# Side-chain changes in a minibinder for a MalT-like TPR protein

The target was a MalT-like TPR region domain-containing protein from Methanomassiliicoccales, possibly a single domain of it: MAETSIGLRSVKDAEECLGKLAGIGSRHALEVRSQILVLQKRYEEAATIAERAMEEVGGPLPAEIAAEAHASIGNLEKARELCDIAANETLRTLDGAWIDRIFCTRARIAFAEKDTAATMDNLEKAWQSAPEGRRPAYRHMIDAVSEGTDPGFQAL

The starting binder was a 66-residue miniprotein: NNHSKKDTPENRPKRKIIETKIKIAEILIKILEKIRKKRGSTKKLNARITELKDKKRQYKFIKSML

Modelled complex:
């Protein structure tokens, strides 16, 4: 129900969703705001809001958003820790809706560390777990890494 | 330590829950696919089948982690 609005594609769509959530007083507003901040490339602010959502909401998504934000800043050890927290929350809740993003962020970290084998391993897991609509993007990234071209982690 | 993670007491209840979710998804997919074959496809029916297949893929991956 509320999770469908978190798969946002643009800042404008995110702001519309927040307007509806604000009228309800939803705790998920923190998750949506942190995703808006990631889309705006305000990564330190996104990490702060996502980490508050980890405390107030829990589940795998806030930890994953924080991991993405820290990876974008170059805080790779923190991003790795947050991916591990998100994975543990996935197993605790049995909510796998975000598991492919966790593996994609792990691949991004490995790529920044120039570990091609780990990059490929994590991208394969992202592809294996992804919903149908995201599978082509992961296939493209796998192919790019295999060919030695830019997989496009920064555009995410 | 035999390095096996699959049948720990912590994971056994979660594994049974996820296996049940997989079975339910499989049953619902089969029912909806039969309805689609017999009565034709719609956007809503196709979206529901895709949603269930995505959920099944997620559950199977979680199971592999347990």
């Amino acid at each position: 129900m509320a999770e469908t609005s978190i798969g946002l594609r643009s800042v404008k769509d995110a702001e519309e969703c927040l307007g509806k959530l604000a009228g309800i007083g939803s705790r998920h507003a923190l998750e949506v705001r942190s995703q808006i901040l990631v889309l705006q490339k305000r990564y330190e602010e996104a990490a702060t809001i996502a980490e508050r959502a980890m405390e107030e909401v829990g589940g795998p998504l806030p930890a994953e958003i924080a991991a993405e934000a820290h990876a974008s800043i170059g805080n790779l050890e923190k991003a790795r820790e947050l991916c591990d927290i998100a994975a543990n929350e996935t197993l605790r809740t049995l909510d796998g809706a975000w598991i492919d993003r966790i593996f994609c962020t792990r691949a991004r970290i490995a790529f920044a560390e120039k570990d091609t084998a780990a990059t490929m391993d994590n991208l394969e897991k992202a592809w294996q777990s992804a919903p149908e609509g995201r599978r082509p993007a992961y296939r493209h990234m796998i192919d790019a890494v295999s060919e030695g071209t830019d997989p496009g982690f920064q555009a995410l | 330590n035999n390095h096996s993670k699959k049948d720990t007491p912590e994971n056994r209840p979660k594994r049974k829950i996820i296996e049940t979710k997989i079975k339910i998804a499989e049953i619902l997919i089969k029912i909806l696919e039969k309805i689609r074959k017999k009565r034709g496809s719609t956007k809503k029916l196709n979206a529901r089948i895709t949603e269930l297949k995505d959920k099944k893929r997620q559950y199977k991956f979680i199971k592999s982690m347990l």

The site had two neighbouring parts. One was a largely hydrophobic surface formed by target T90, L91, L94, G96, I99 and F103. The other was a more polar stretch from target K125 to R135. Residues named here with numbers up to 66 belong to the binder, and those with higher numbers to the target.

The binder's second helix spanned both parts, with D54 and R57 on the polar stretch, F61 at the junction, and Q58, I62 and M65 on the hydrophobic side. L66 at the chain's end touched target L91. From the first helix, K14 and I17 reached target L94, and K14 also hydrogen-bonded to the L91 backbone.

All structures and binding effects here were computed, not measured in a lab. Each design was built on and compared with the baseline, meaning the best design up to that point.

## Design 1: N1S

N1S left the ranking essentially unchanged. The binder's first residue sat in a loop, where neither asparagine nor the smaller serine made a steady target contact. The starting design remained the baseline.

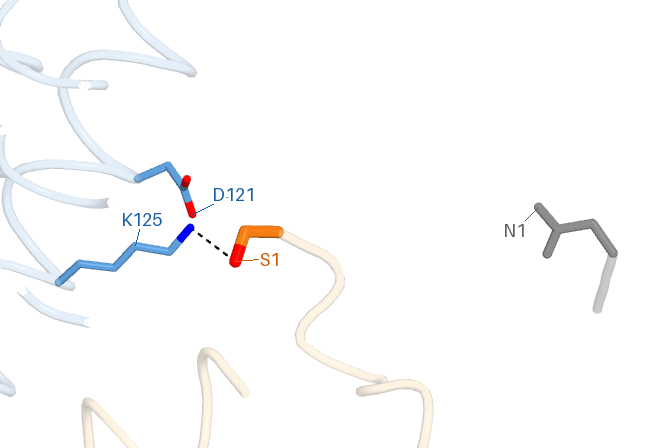
N1S near target D121 and K125, with the old binder laid onto the new pose, the old side chain in gray, the new one in orange and target residues in blue. These views use one predicted model apiece and draw its polar contacts as dashes; the description keeps to bonds found in a majority of the models.

## Design 2: F61M

F61M was predicted to strengthen binding greatly. In the second helix, phenylalanine had rested against target I99, F103, K125, Q128 and S129. Methionine kept these contacts except Q128. Nearby, binder M65 gained contact with target F103, while binder I62 lost G96.

The gain therefore did not come from position 61 touching more residues. A plausible reading is that a long, flexible hydrophobic chain fitted this junction better than a rigid ring and let M65 settle against F103. This design became the baseline.

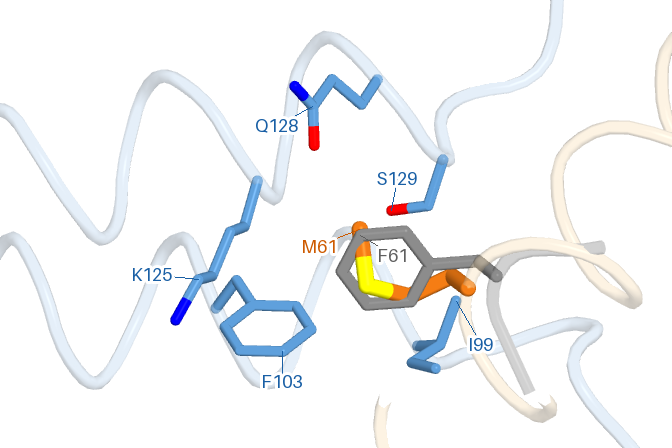
F61M beside target I99, F103, K125, Q128 and S129.

## Design 3: H3N

With H3N, predicted binding stayed about where it was. This was another position in the N-terminal loop, and neither the histidine ring nor the asparagine amide engaged the target consistently. The change was not kept.

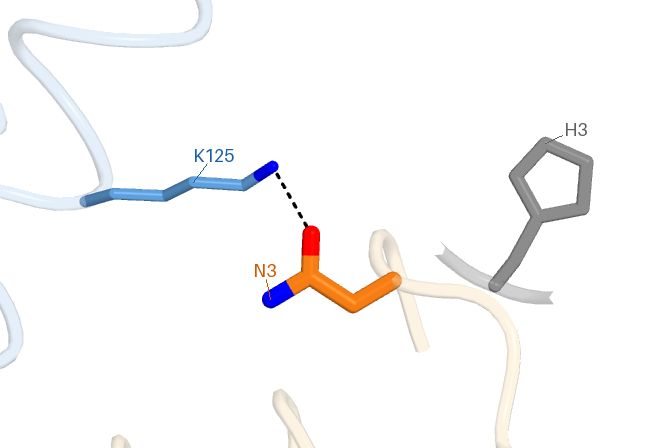
H3N near target K125, with the old binder laid onto the new pose.

## Design 4: I18L+I24K+L52A+I62M

I18L+I24K+L52A+I62M outperformed the baseline in silico. In the first helix, I18 had made no steady contact, whereas leucine reached target L94. In the second, I62 had touched target T90 and L94, and methionine extended this to L91, G96 and I99. Binder M65 also picked up target A87. Positions 24 and 52 stayed clear of the target before and after.

Fuller coverage of the hydrophobic surface may explain the gain, but the changes arrived together and none could be credited alone. All four went into the new baseline.

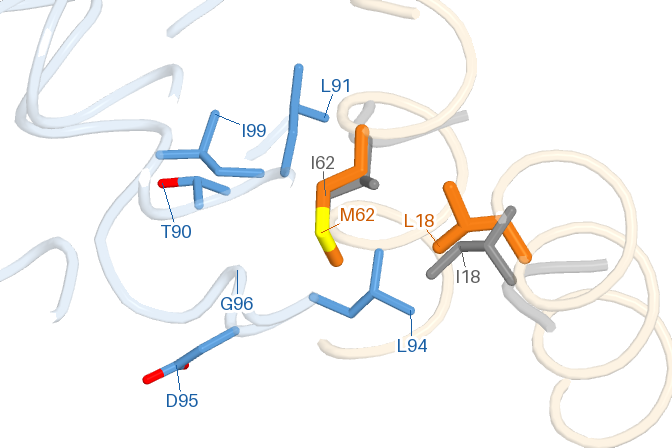
I62M and I18L with target T90, L91, L94, D95, G96 and I99.

## Design 5: R57Q

R57Q was expected to reduce affinity. Arginine had stretched from the second helix along target Q128, S129 and R135 and hydrogen-bonded to the A130 backbone. Glutamine replaced all this with a hydrogen bond to the Q128 backbone, and binder I17 lost contact with L94.

Removing a positive charge beside target R135 might have looked helpful. Arginine's reach and backbone bond apparently mattered more than any repulsion, and R57 stayed.

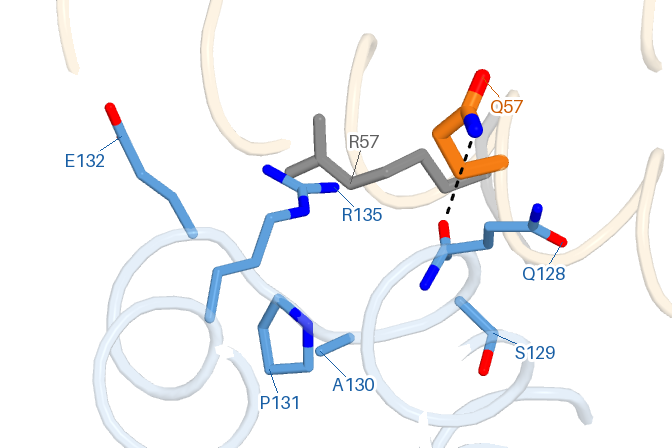
R57Q alongside the target stretch from Q128 to E132, and R135.

## Design 6: K34R

K34R ranked level with the baseline. The swap preserved a positive charge in the first helix, at a position where neither side chain had a steady target partner. It was not carried forward.

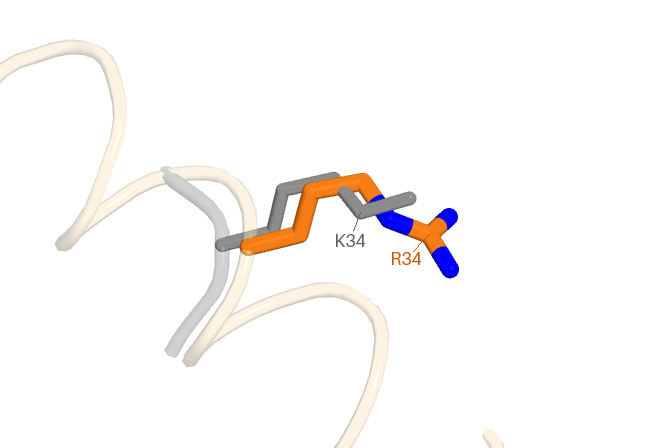
K34R, with no target residue close enough to draw.

## Design 7: L28K+N46D+M62I+K63H

L28K+N46D+M62I+K63H made no appreciable difference to predicted binding. Helical positions 28, 46 and 63 were out of steady contact in both versions. Returning to isoleucine at 62 kept target T90, L94 and G96 but gave up L91 and I99, and binder M65 lost A87.

Methionine's extra contacts thus seemed dispensable, although the accompanying changes could have masked a cost. That is a further reason not to credit design 4 to I62M alone. The baseline was retained.

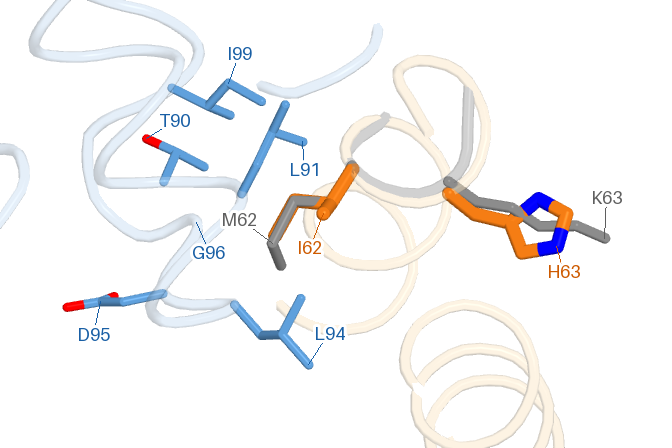
M62I and K63H with target T90, L91, L94, D95, G96 and I99.

## Design 8: N1S

N1S, now on the updated baseline, again ranked about the same and was not kept. The terminal residue still had no steady contact in either form. Binder I17 lost its contact with target L94, which suggested that this contact could lapse at little cost.

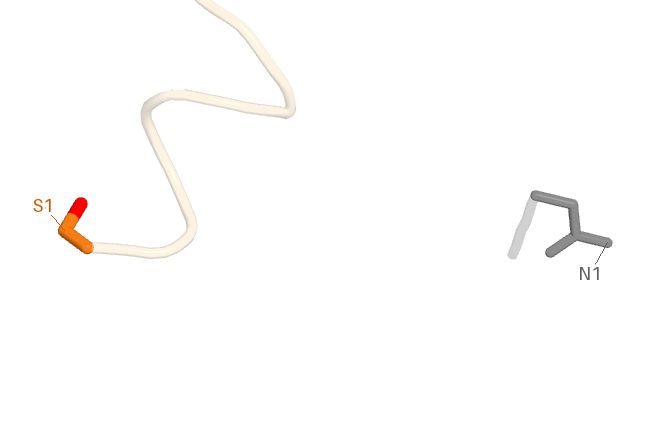
N1S, with the old binder laid onto the new pose and no target residue near enough to draw.

## Design 9: I17M+D54G+R57K+M61A

I17M+D54G+R57K+M61A ranked far lower. D54 had lain against target P131 and hydrogen-bonded to the E132 backbone, and glycine did neither. Lysine at 57 preserved the A130 bond, the S129 contact and the charge near R135, but no longer packed against Q128 or R135. Alanine at 61 reached only I99, and M17 merely grazed L94.

The binder also shifted. M65 gained target T90 and I102, but K14 lost its bond to L91, L18 left L94, and M62 left G96. Shrinking several side chains along the main binding helix probably unseated it, though the blame could not be divided among them. The design was discarded.

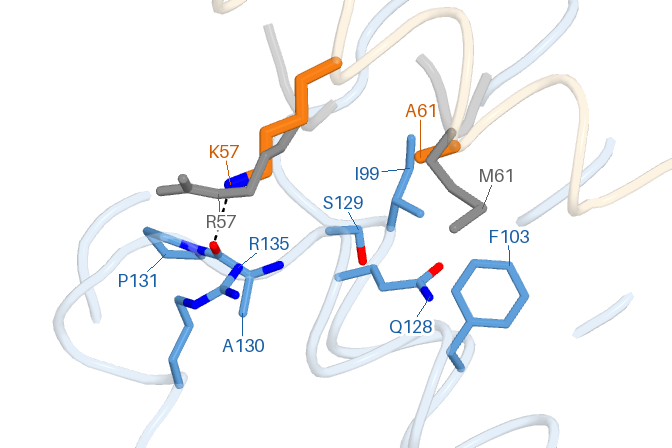
R57K and M61A with target I99, F103, Q128 to P131, and R135.

## Design 10: K63H

K63H had no notable effect on expected affinity. Despite sitting next to M62 in the second helix, neither lysine nor histidine made steady target contact. Adjacent helical residues point about 100 degrees apart, so one can meet the target while the next misses it. The baseline kept K63.

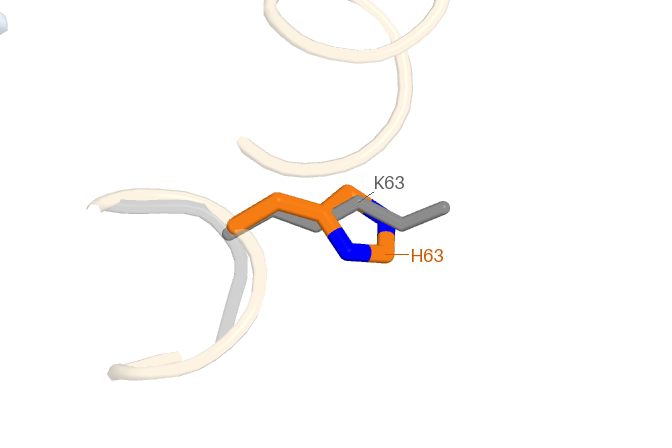
K63H, with no target residue within drawing range.

## Design 11: Q58M

Q58M performed on a par with the baseline in silico. Methionine lay against target G96 as glutamine had, while binder M62 lost L91. The two side chains are similarly long and flexible, so glutamine's polar amide appeared unnecessary here. With no gain, Q58 stayed.

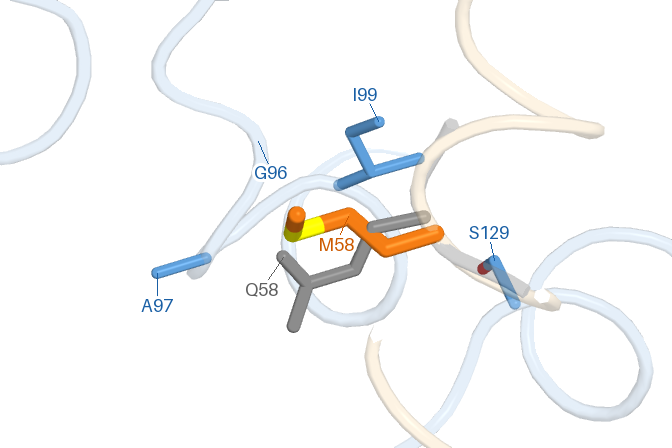
Q58M near target G96, A97, I99 and S129.

## Design 12: Q58H

Q58H was predicted to weaken binding. Histidine kept glutamine's contact with target G96 and added a hydrogen bond to its backbone. Elsewhere, however, binder R57 lost its bond to A130, M62 lost G96, and I17 lost L94.

Since both glutamine and methionine were accommodated, the rigid ring may have disturbed how its neighbours sat. A new hydrogen bond has to be weighed against whatever it displaces. The change was dropped.

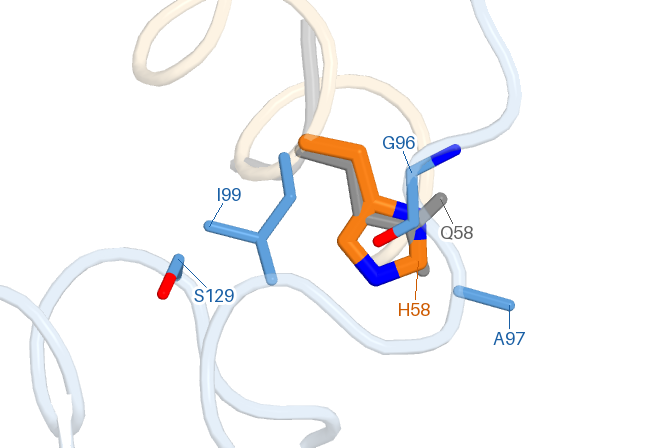
Q58H near target G96, A97, I99 and S129.

## Design 13: R57L

R57L underperformed in silico. Leucine only brushed target Q128, A130 and R135, and its side chain could not replace arginine's hydrogen bond to the A130 backbone. Binder I17 also lost L94.

With both a shorter polar residue and a shorter hydrophobic one ranking lower, this position seemed to need length together with a hydrogen-bond donor. The baseline kept R57.

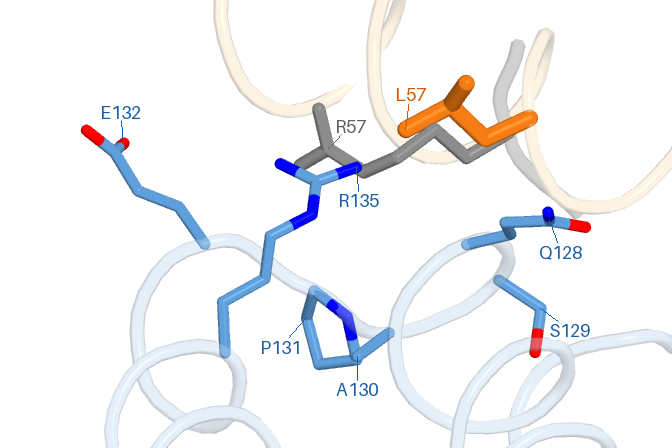
R57L alongside target Q128 to E132, and R135.

## Design 14: I17V

For I17V, predicted binding was practically unchanged. Isoleucine had rested on target L94, while valine, one carbon smaller, scarcely reached it. This fitted the idea that position 17 was peripheral, perhaps because binder L18 and M62 also covered L94. The change was not adopted.

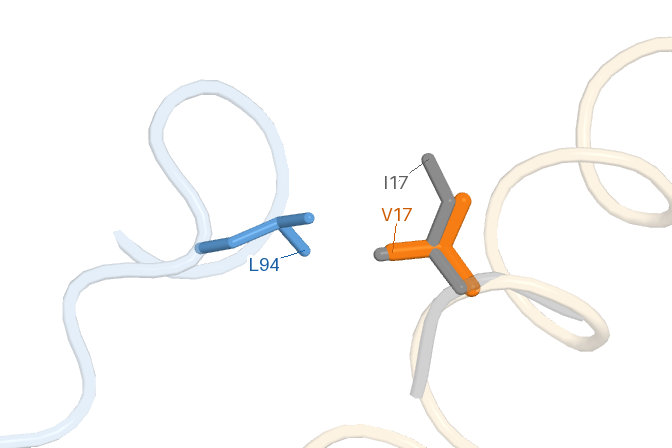
I17V beside target L94.

## Design 15: I17M+D54N+M61T+L66M

I17M+D54N+M61T+L66M ranked lower than the baseline. Three changes preserved their contacts: M17 with target L94, N54 with P131 and the E132 backbone, and M66 with L91. Threonine at 61 kept I99 and S129 but fell short of F103, K125 and Q128, which methionine had reached in the baseline. Binder R57 also lost S129.

The short, polar threonine was the likeliest cause, although it was not tested alone. None of these changes was kept.

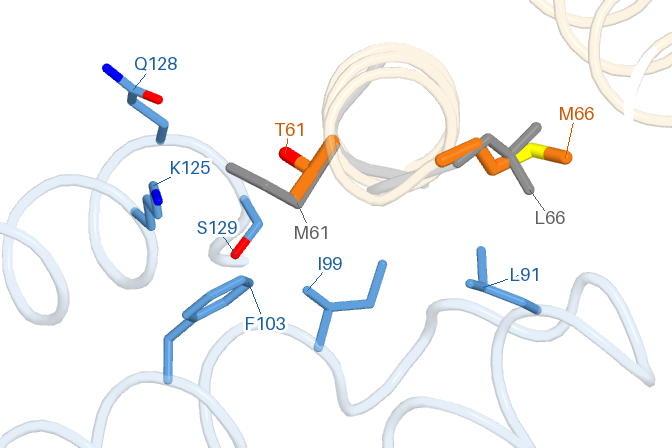
M61T and L66M with target L91, I99, F103, K125, Q128 and S129.

## Design 16: T50G+D54R+M61F+M62V

T50G+D54R+M61F+M62V was expected to reduce affinity sharply. In the second helix, glycine removed T50's contact with target E132. Arginine at 54 still touched P131 but lacked aspartate's bond to the E132 backbone. Valine at 62 kept only T90 and L94. Phenylalanine at 61 touched the same residues as methionine, yet binder M65 lost A87 and F103, and R57 lost its packing against R135.

Undoing F61M probably contributed, given design 2, but the other losses could also have mattered. The baseline stood.

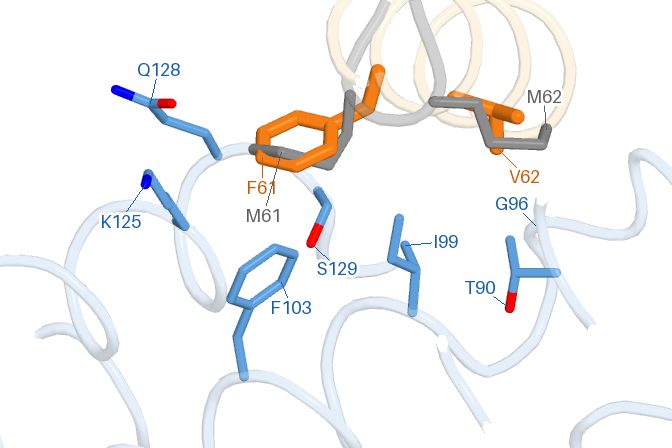
M61F and M62V with target T90, G96, I99, F103, K125, Q128 and S129.

## The resulting binder

Design 4 was the best overall, carrying I18L+I24K+L52A+F61M+I62M relative to the start. It ranked far higher than the starting binder and had a confidently predicted interface.

Its sequence was: NNHSKKDTPENRPKRKILETKIKKAEILIKILEKIRKKRGSTKKLNARITEAKDKKRQYKMMKSML

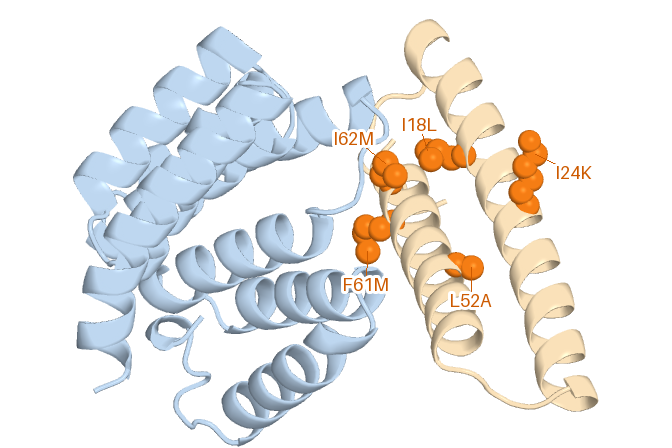
The whole final complex, with the target in pale blue, the binder in pale orange and side chains that differ from the start as orange spheres.

## What this target wants from a binder

The predictions favored a helix bridging the hydrophobic surface and the polar stretch. The clearest preference was for methionine at binder position 61, against target I99 and F103. It far outranked phenylalanine, and designs containing alanine or threonine there ranked lower.

Around it, the favored design covered target A87, T90, L91 and L94 with hydrophobic side chains at binder positions 18, 62, 65 and 66, while K14 bonded to the L91 backbone. Methionine and isoleucine both appeared acceptable at 62. At 58, the predictions favored flexible glutamine or methionine over histidine.

On the polar side, they favored arginine at 57, bonded to the target A130 backbone despite the nearby R135. D54 bonded to the E132 backbone, and both designs whose replacements lost that bond ranked far lower, though each carried other changes.

Single changes at binder positions 1, 3, 17, 34 and 63 made little predicted difference. The things to avoid, going by the predictions, were glutamine or leucine at 57, the rings tried at 58 and 61, and shrinking several contact residues of the second helix at once.